Shaping a helical minibinder for a SnoaL-like protein

How can a binder cover greasy side chains while also satisfying the charges beside them? That is the problem posed by this SnoaL-like domain-containing protein, where a stretch of beta strands offers aliphatic residues and a tryptophan bordered by acidic and polar groups. The binder approaches with two helices. No binding measurements enter this document; every structure and effect is predicted.

Target sequence: MDPKAEAEDIHQRREGKTSKSTAANNKAIVLEAIETLFNKRDYAAAERFWSPNYIQHSAHIAPGRDGLFGLVKSPPDTLNYEHDMIVAEGNLVIVHGRFSGSGAPTSWIAADILVMEEGVLAEHWDDTQDEATSVQSKSGNPMFGSSFPG

Starting binder: SDEEEKKLAIKMMEYIIEDEKRKAEKFEKENPGNPEAVEKAKEYMEKFVKETQILIDAVKASN

Folding the sequences together gives this model.
């Protein structure tokens, strides 16, 4: 067998065996990155979690790391993020959570789709909604956690 | 389990797709006098749905 082919086969088998631990590591990295940037606002520490080639698809965020960090700097220091669901499959992480304290009249429920590359956040899509009250809810279920706001 | 987490990832992405479709439809209904903005919102939603469906398909194909 060609040595290159054998090496690639070994890498594929290793990746198959480590996919679960990679997913757990990716979830932990995403949660730490989010905490560092949005809750602690420690921009120097946050920088290393994000790829220098970070690709942004959100309609609300300017490109690159600079666009994201700039967005976080504009709301008041009461901005807070908390997650209630996070899943990972391969290099994909999806996190569901709530942004509060932005100065807006309602919190936002966000779902964030992240592609990881070599342990950093490389690409991002988001979906956001205003958090519904119990009166506004058609389903009767809160959008975040187990309780309605207000 | 890996299979349960895979199913949840797909379910979350499908939820996101449906919400983006709903928001584009709502924007169209609320902005009948601005067809250029409505077209841009629709283009954004269509790109988002296409790209997210690619991610869904990749997850379904993984082992």
């Amino acid at each position: 067998m060609d040595p290159k082919a054998e090496a690639e086969d070994i890498h594929q088998r290793r990746e198959g065996k480590t996919s679960k631990s990679t997913a757990a590591n990716n979830k932990a990295i995403v949660l730490e990155a989010i905490e560092t940037l949005f809750n602690k606002r420690d921009y120097a520490a946050a920088e290393r979690f994000w790829s220098p080639n970070y690709i942004q698809h959100s309609a609300h965020i300017a490109p690159g790391r600079d666009g994201l960090f700039g967005l976080v700097k504009s709301p008041p220091d009461t901005l807070n993020y908390e997650h209630d669901m996070i899943v990972a499959e391969g290099n994909l992480v999806i996190v569901h959570g709530r942004f509060s304290g932005s100065g807006a009249p309602t919190s936002w429920i966000a779902a964030d789709i992240l592609v990881m590359e070599e342990g950093v956040l490389a690409e991002h899509w988001d979906d956001t909604q205003d958090e519904a009250t119990s009166v506004q809810s058609k389903s009767g279920n809160p959008m975040f956690g187990s309780s309605f706001p207000g | 389990s890996d299979e349960e987490e895979k199913k949840l990832a797909i379910k979350m992405m499908e939820y996101i797709i449906e919400d983006e479709k709903r928001k584009a439809e709502k924007f169209e209904k609320e902005n009948p006098g601005n067809p250029e903005a409505v077209e841009k919102a629709k283009e954004y939603m269509e790109k988002f749905v296409k790209e997210t469906q690619i991610l869904i398909d990749a997850v379904k194909a993984s082992n």

Each mutant is compared with the template, the best design so far, which is initially the starting binder. All mutations are in the binder.

1. Problem: L8 and E20, in helix 1, lie against target V87 and D127 respectively. How does L8M/E20Q alter predicted recognition? Solution: It worsens greatly, and the template stays. M8 still meets V87, while Q20 replaces an acid-acid encounter with a hydrogen bond to D127. In helix 2, Y44 and E51 gain hydrogen bonds to target H57 as K47 loses its own. These contacts do not explain the decline.

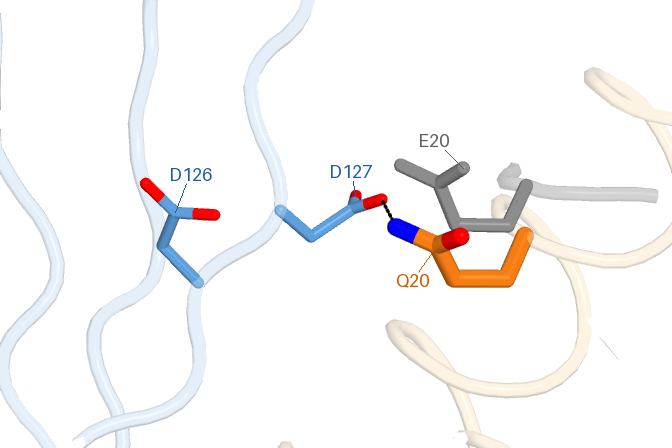
E20Q near target D126 and D127, with the old side chain gray, the new one orange and target residues blue. Throughout, dashed lines are the polar contacts of just the one model drawn; the description keeps to bonds found in a majority of the models.

2. Problem: E5 forms a salt bridge with target K27 and contacts V87 and the A88 backbone; Y15 hydrogen-bonds to target Q129. In helix 2, T52 grazes target I113 and L55 covers L92 and W125. Good or bad for binding: E5A/Y15E/T52E/L55M? Solution: Very bad, by prediction. The mutant cannot be placed reliably. An acid facing hydrophobic I113 may be costly, though any of these mutations could contribute.

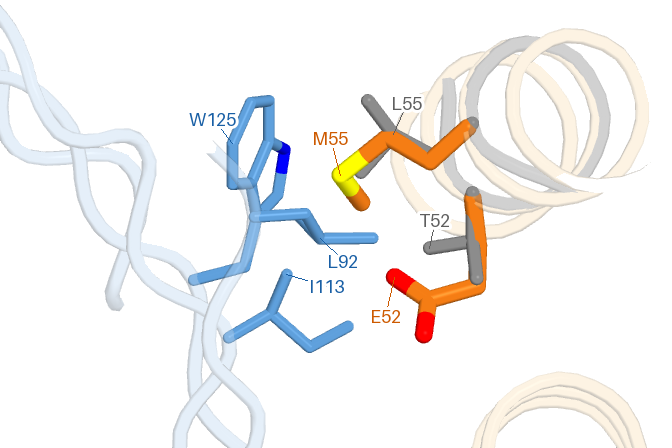
L55M and T52E, laid onto the template's pose, with target L92, I113 and W125.

3. Problem: E20 sits near the like charge of target D127. In helix 2, P35 has no lasting target contact, E51 rests on and hydrogen-bonds to target W125, and T52 grazes I113. Does E20Q/P35K/E51D/T52M improve binding? Solution: Yes, it is predicted to, and this becomes the template. Q20 hydrogen-bonds to D127, D51 retains the W125 interactions, K35 stays clear, and M52 covers I113 and W125. Binder L8 and M12 also reach target M85, although L55 leaves L92. Less repulsion and fuller hydrophobic coverage plausibly help, but E20Q also appears in mutant 1, and no mutation earns sole credit.

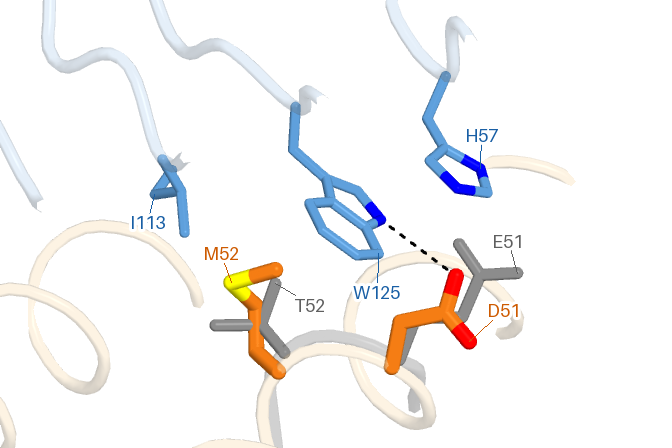
E51D and T52M with target H57, I113 and W125.

4. Problem: E5 contacts target K27, V87 and A88, while Y15 has no persistent partner in this template. How does E5D/Y15F alter predicted recognition? Solution: It is essentially unchanged, so the template stays. F15 remains unengaged. The shorter D5 keeps V87 but loses the salt bridge and backbone hydrogen bond, suggesting that these are dispensable here.

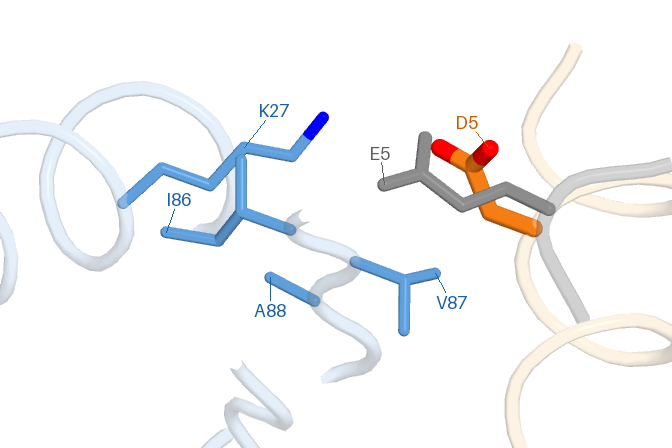
E5D with target K27, I86, V87 and A88.

5. Problem: Along helix 1, E5 meets target K27, V87 and A88; L8 covers M85 and V87; A9 skims V87 and I94; and K23 pairs with D127 and the T128 backbone. Good or bad for binding: E5Q/L8P/A9L/K23M? Solution: Very bad in the prediction. The binder shifts, with L9 spreading over target V87, A88, E89, L92 and I94. Q5 and P8 disengage, and M23 only brushes D127. Proline probably disturbs the helix, and methionine cannot replace lysine's charge pairing.

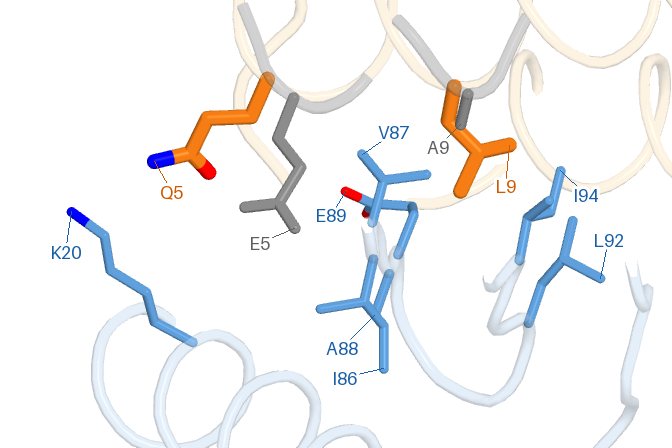
A9L and E5Q with target K20, V87, A88, E89, L92 and I94.

6. Problem: E5 reaches target K27, V87 and A88, whereas E14, also in helix 1, has no regular target contact. Does E5D/E14T improve binding? Solution: No, it is predicted to be roughly neutral, and neither mutation is kept. D5 again retains only V87, T14 stays unengaged, and binder L8 and M12 leave target M85. Both the K27 bridge and the M85 contacts appear optional.

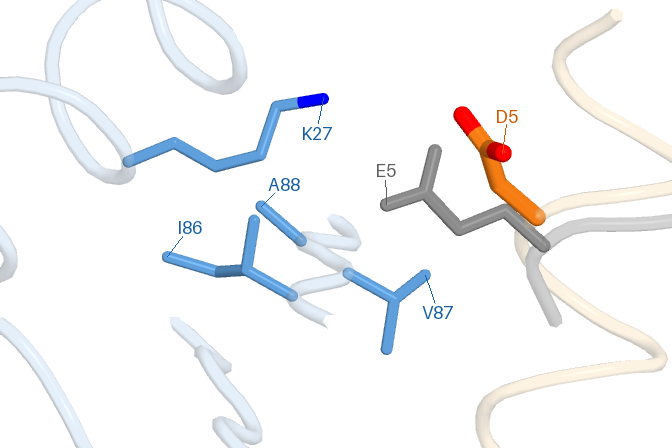
E5D with target K27, I86, V87 and A88.

7. Problem: E5 contacts target K27, V87 and A88, and Q20 hydrogen-bonds to target D127. How does E5W/Q20N alter predicted recognition? Solution: It worsens sharply. W5 keeps only V87, and N20 still bonds to D127. The M85 contacts disappear, as does binder D19's hydrogen bond to target Q129. Since E5D tolerates similar losses at position 5, tryptophan's bulk or the shorter amide may be responsible.

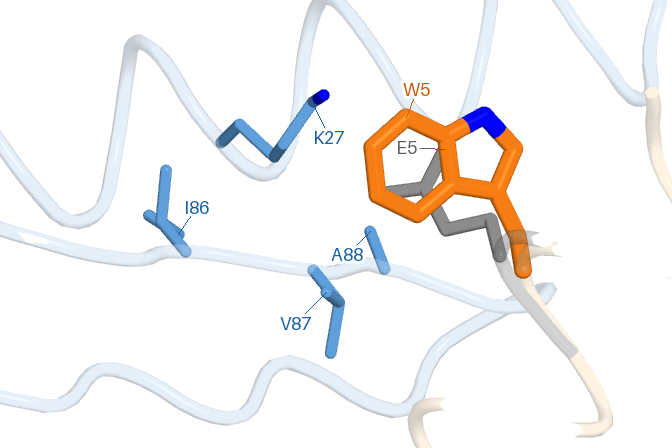
E5W with target K27, I86, V87 and A88.

8. Problem: K6 leans on target E89, L8 on M85 and V87, and D19 on D127 and Q129, hydrogen-bonding to the latter. F48, in helix 2, rests against target W125. Good or bad for binding: K6Q/L8F/D19G/F48Y? Solution: Very bad, as modelled. Q6 keeps E89, F8 keeps only V87, and G19 loses contact. Y48 retains W125 and adds a hydrogen bond to the target's D126 backbone. That gain may be outweighed by glycine loosening the helix or phenylalanine fitting poorly.

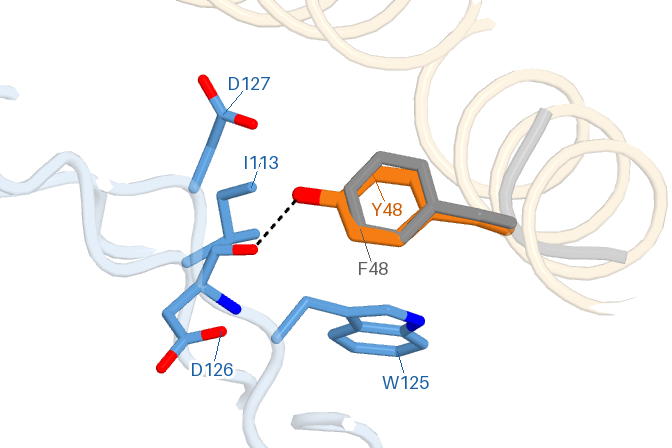
F48Y with target I113, W125, D126 and D127.

9. Problem: E5 engages target K27, V87 and A88, while I16, midway along helix 1, touches target A111, I113 and D127. Does E5H/I16Y improve binding? Solution: No, predicted binding is worse. H5 merely skims V87, A88 and E89. Y16 keeps the old neighbours and adds I94, so wider contact is no guarantee. The ring may crowd the strands, though the loosened position 5 could also matter.

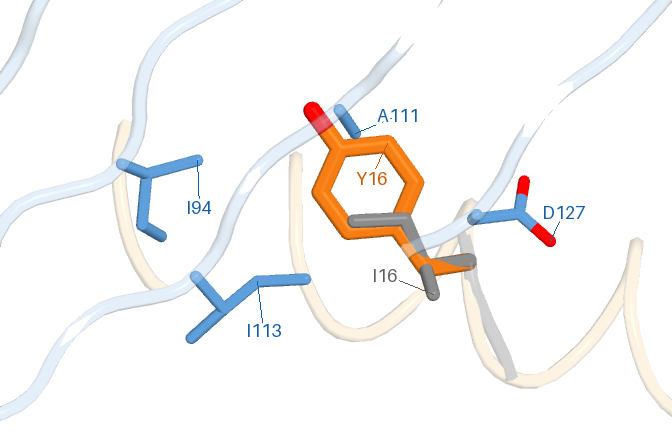
I16Y with target I94, A111, I113 and D127.

10. Problem: D2 brushes target K20, K6 rests on target E89, M52 covers I113 and W125, and S62, in the binder's tail, hydrogen-bonds to E89. How does D2E/K6Y/M52K/S62H alter predicted recognition? Solution: It worsens greatly, with no dependable binding arrangement. As in mutant 2, position 52 presents a charge to a hydrophobic patch, a plausible cause that neither mutant isolates.

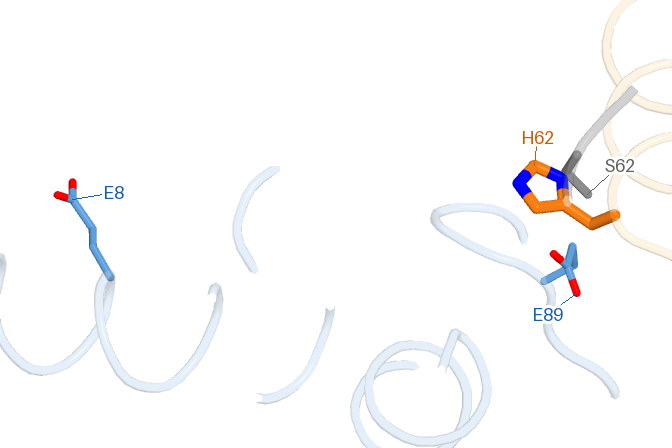
S62H with target E8 and E89.

11. Problem: I16 touches target A111, I113 and D127, while K42, in helix 2, has no lasting target contact. Good or bad for binding: I16A/K42F? Solution: Good, by prediction, and both mutations enter the template. A16 touches only D127, F42 remains unengaged, and binder L8 and M12 leave target M85. A small, helix-favoring alanine may seat more comfortably, consistent with the I16Y mutant, but F42 could instead act through the binder's own fold.

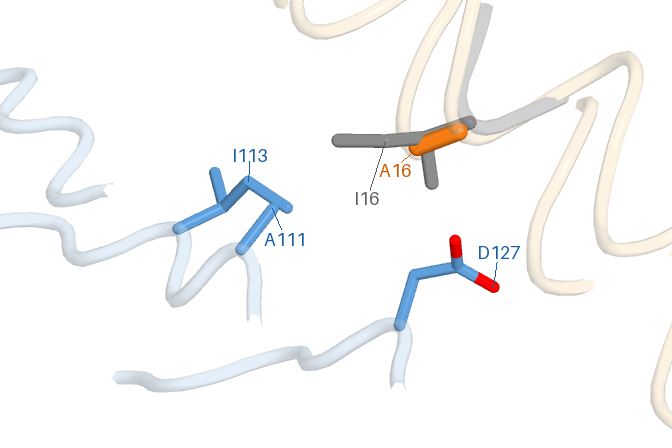
I16A with target A111, I113 and D127.

12. Problem: D2 now grazes target E89, and M52 covers target I113 and W125. Does D2N/M52I improve binding? Solution: No, the predicted effect is about neutral, and the template stays. N2 still grazes E89, I52 covers the same patch, and binder K47 gains a hydrogen bond to target H57. Hydrophobic character seems to matter more at position 52 than exact shape.

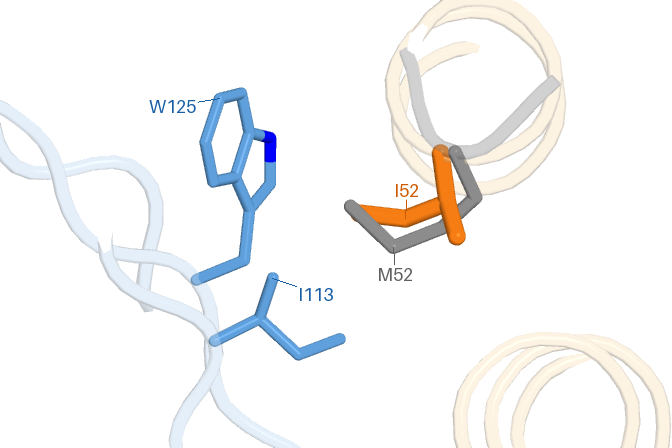
M52I with target I113 and W125.

13. Problem: In helix 2, K47 brushes target H57, D51 bonds to and rests on target W125, L55 also meets W125, and D57 has no regular partner. How does K47Q/D51E/L55E/D57L alter predicted recognition? Solution: It worsens. Q47 disengages, yet E51 adds a hydrogen bond to H57, E55 forms a salt bridge with target R14, and L57 reaches target P3, K4 and A7. These additions may not repay the cost of stripping water from a carboxylate at position 55, still against W125.

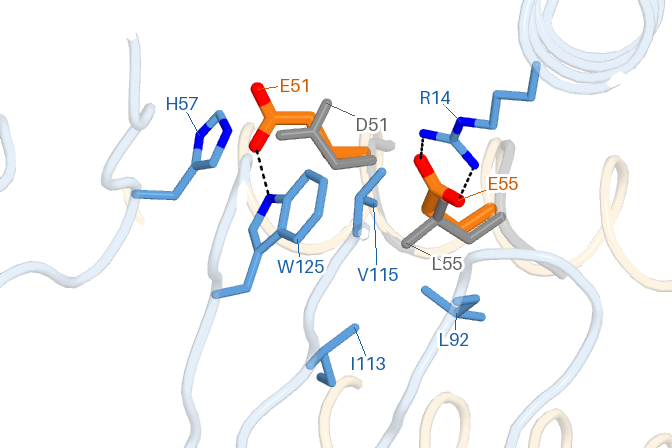
L55E and D51E with target R14, H57, L92, I113, V115 and W125.

14. Problem: K6 lies against target E89, and M13, further along helix 1, covers target L92 and I94. Good or bad for binding: K6N/M13K? Solution: Very bad, according to the prediction, which finds no trustworthy placement. Burying lysine against aliphatic side chains is the likelier problem, although losing a positive charge beside E89 may contribute.

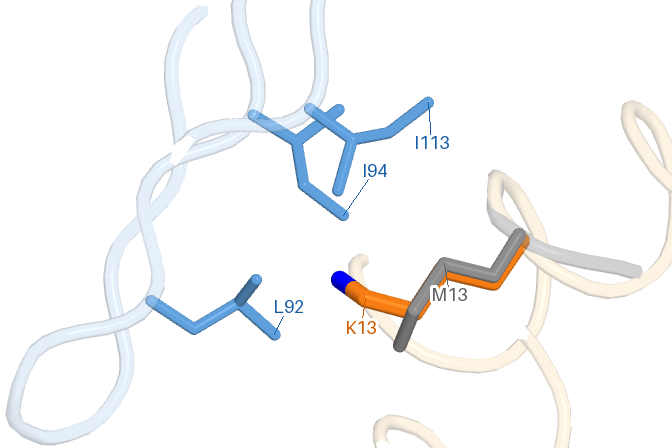
M13K, laid onto the template's pose, with target L92, I94 and I113.

15. Problem: A9 skims target V87 and I94, while V59, late in helix 2, rests against target E89. Does A9K/V59H improve binding? Solution: No, predicted binding is far worse, and the binder's position becomes uncertain. Lysine probably brings too much bulk and charge to a close hydrophobic approach, but histidine's share is unknown.

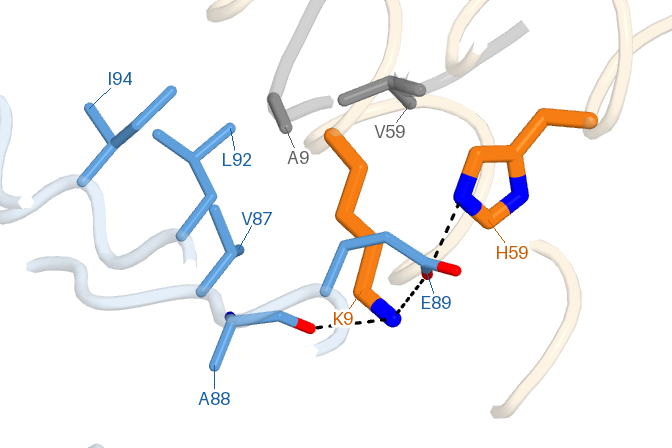
A9K and V59H with target V87, A88, E89, L92 and I94.

16. Problem: A9 lightly contacts target V87 and I94, M12 covers both, A16 touches target D127, and K47 brushes target H57. How does A9V/M12N/A16V/K47L alter predicted recognition? Solution: It worsens greatly, leaving no reliable model of the complex. Asparagine likely sacrifices hydrophobic cover, while the branched valines may suit the helix and its close approach less well than alanine.

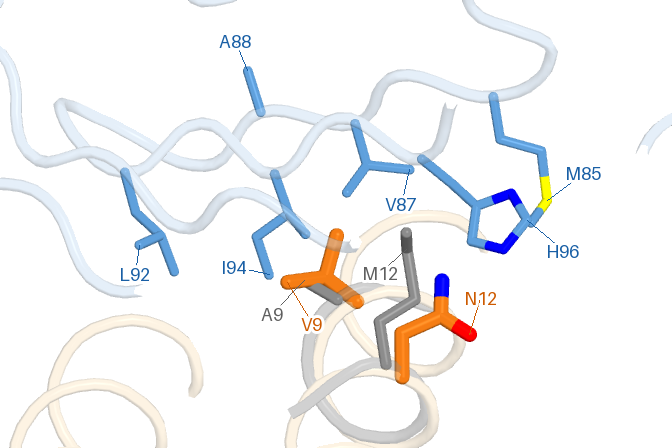
M12N and A9V, laid onto the template's pose, with target M85, V87, A88, L92, I94 and H96.

17. Problem: D2 grazes target E89; E5 contacts target K27, V87 and A88; and D51 and S62 hydrogen-bond to target W125 and E89 respectively. Good or bad for binding: D2A/E5W/D51I/S62R? Solution: Very bad, as computed. The binder moves: W5 meets target D84 and M85, I51 meets L92 and W125, and A2 and R62 are unengaged. Binder L8 and M12 leave V87, and M12 also leaves I94. Larger hydrophobic residues replacing polar ones may displace helix 1 from its usual patch.

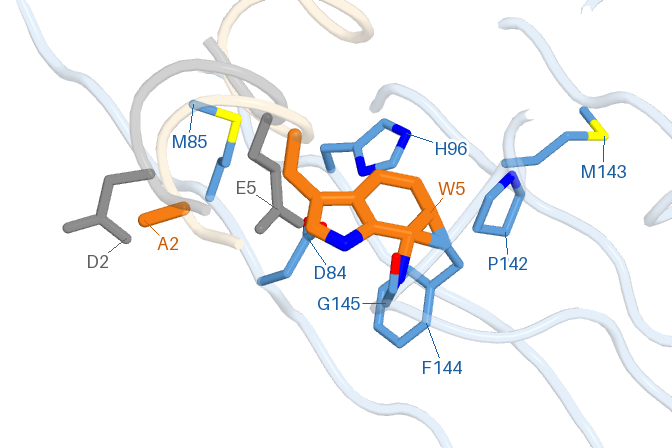
E5W and D2A, with the old binder laid onto the new pose, near target D84, M85, H96 and F144.

18. Problem: A9 skims target V87 and I94, R22 in helix 1 brushes target Q129, D51 hydrogen-bonds to target W125, and D57 has no lasting contact. Does A9N/R22L/D51Y/D57S improve binding? Solution: No, it is predicted to make binding worse. The binder shifts, N9 meets target M85, and L22 and S57 are unengaged. Y51 covers target L92, I113, V115 and W125 without the hydrogen bond, while binder E5 loses its partners. The extra bulk at positions 9 and 51 may force this rearrangement.

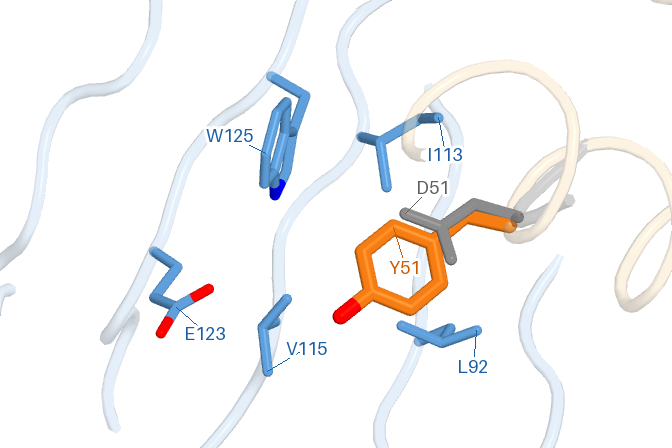
D51Y, with the old binder laid onto the new pose, near target L92, I113, V115, E123 and W125.

The best design is mutant 11, which carries I16A/E20Q/P35K/K42F/E51D/T52M. It is predicted to bind better than the starting binder, with a confidently modelled interface.

Final binder: SDEEEKKLAIKMMEYAIEDQKRKAEKFEKENPGNKEAVEKAFEYMEKFVKDMQILIDAVKASN

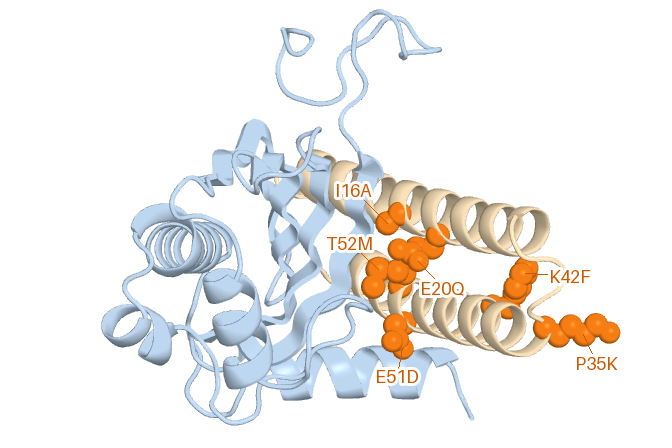
The final complex, with the target pale blue, the binder pale orange and side chains that differ from the start shown as orange spheres.

What does this target want? The predictions favor hydrophobic cover from binder L8, M12 and M13 over target V87, L92 and I94, and from F48, M52 and L55 around target W125. Methionine or isoleucine at position 52 also covers target I113. Alanine is favored at positions 9 and 16, where the helix seems to need room.

At the polar border, the favored design sets binder Q20 and K23 against target D127, Y15 and D19 against Q129, Y44 against the H57 backbone, and D51 against W125. Binder K6, V59 and S62 meet target E89. Position 5 accepts either acid, even without the bridge to target K27.

The predictions argue against charges at binder positions 9, 13, 52 and 55, bulky replacements at 5, 16 and 51, and proline or glycine in place of helix 1's contact residues. Because every mutant combines mutations, these preferences are inferences, but added contacts alone repeatedly fail to improve predicted binding.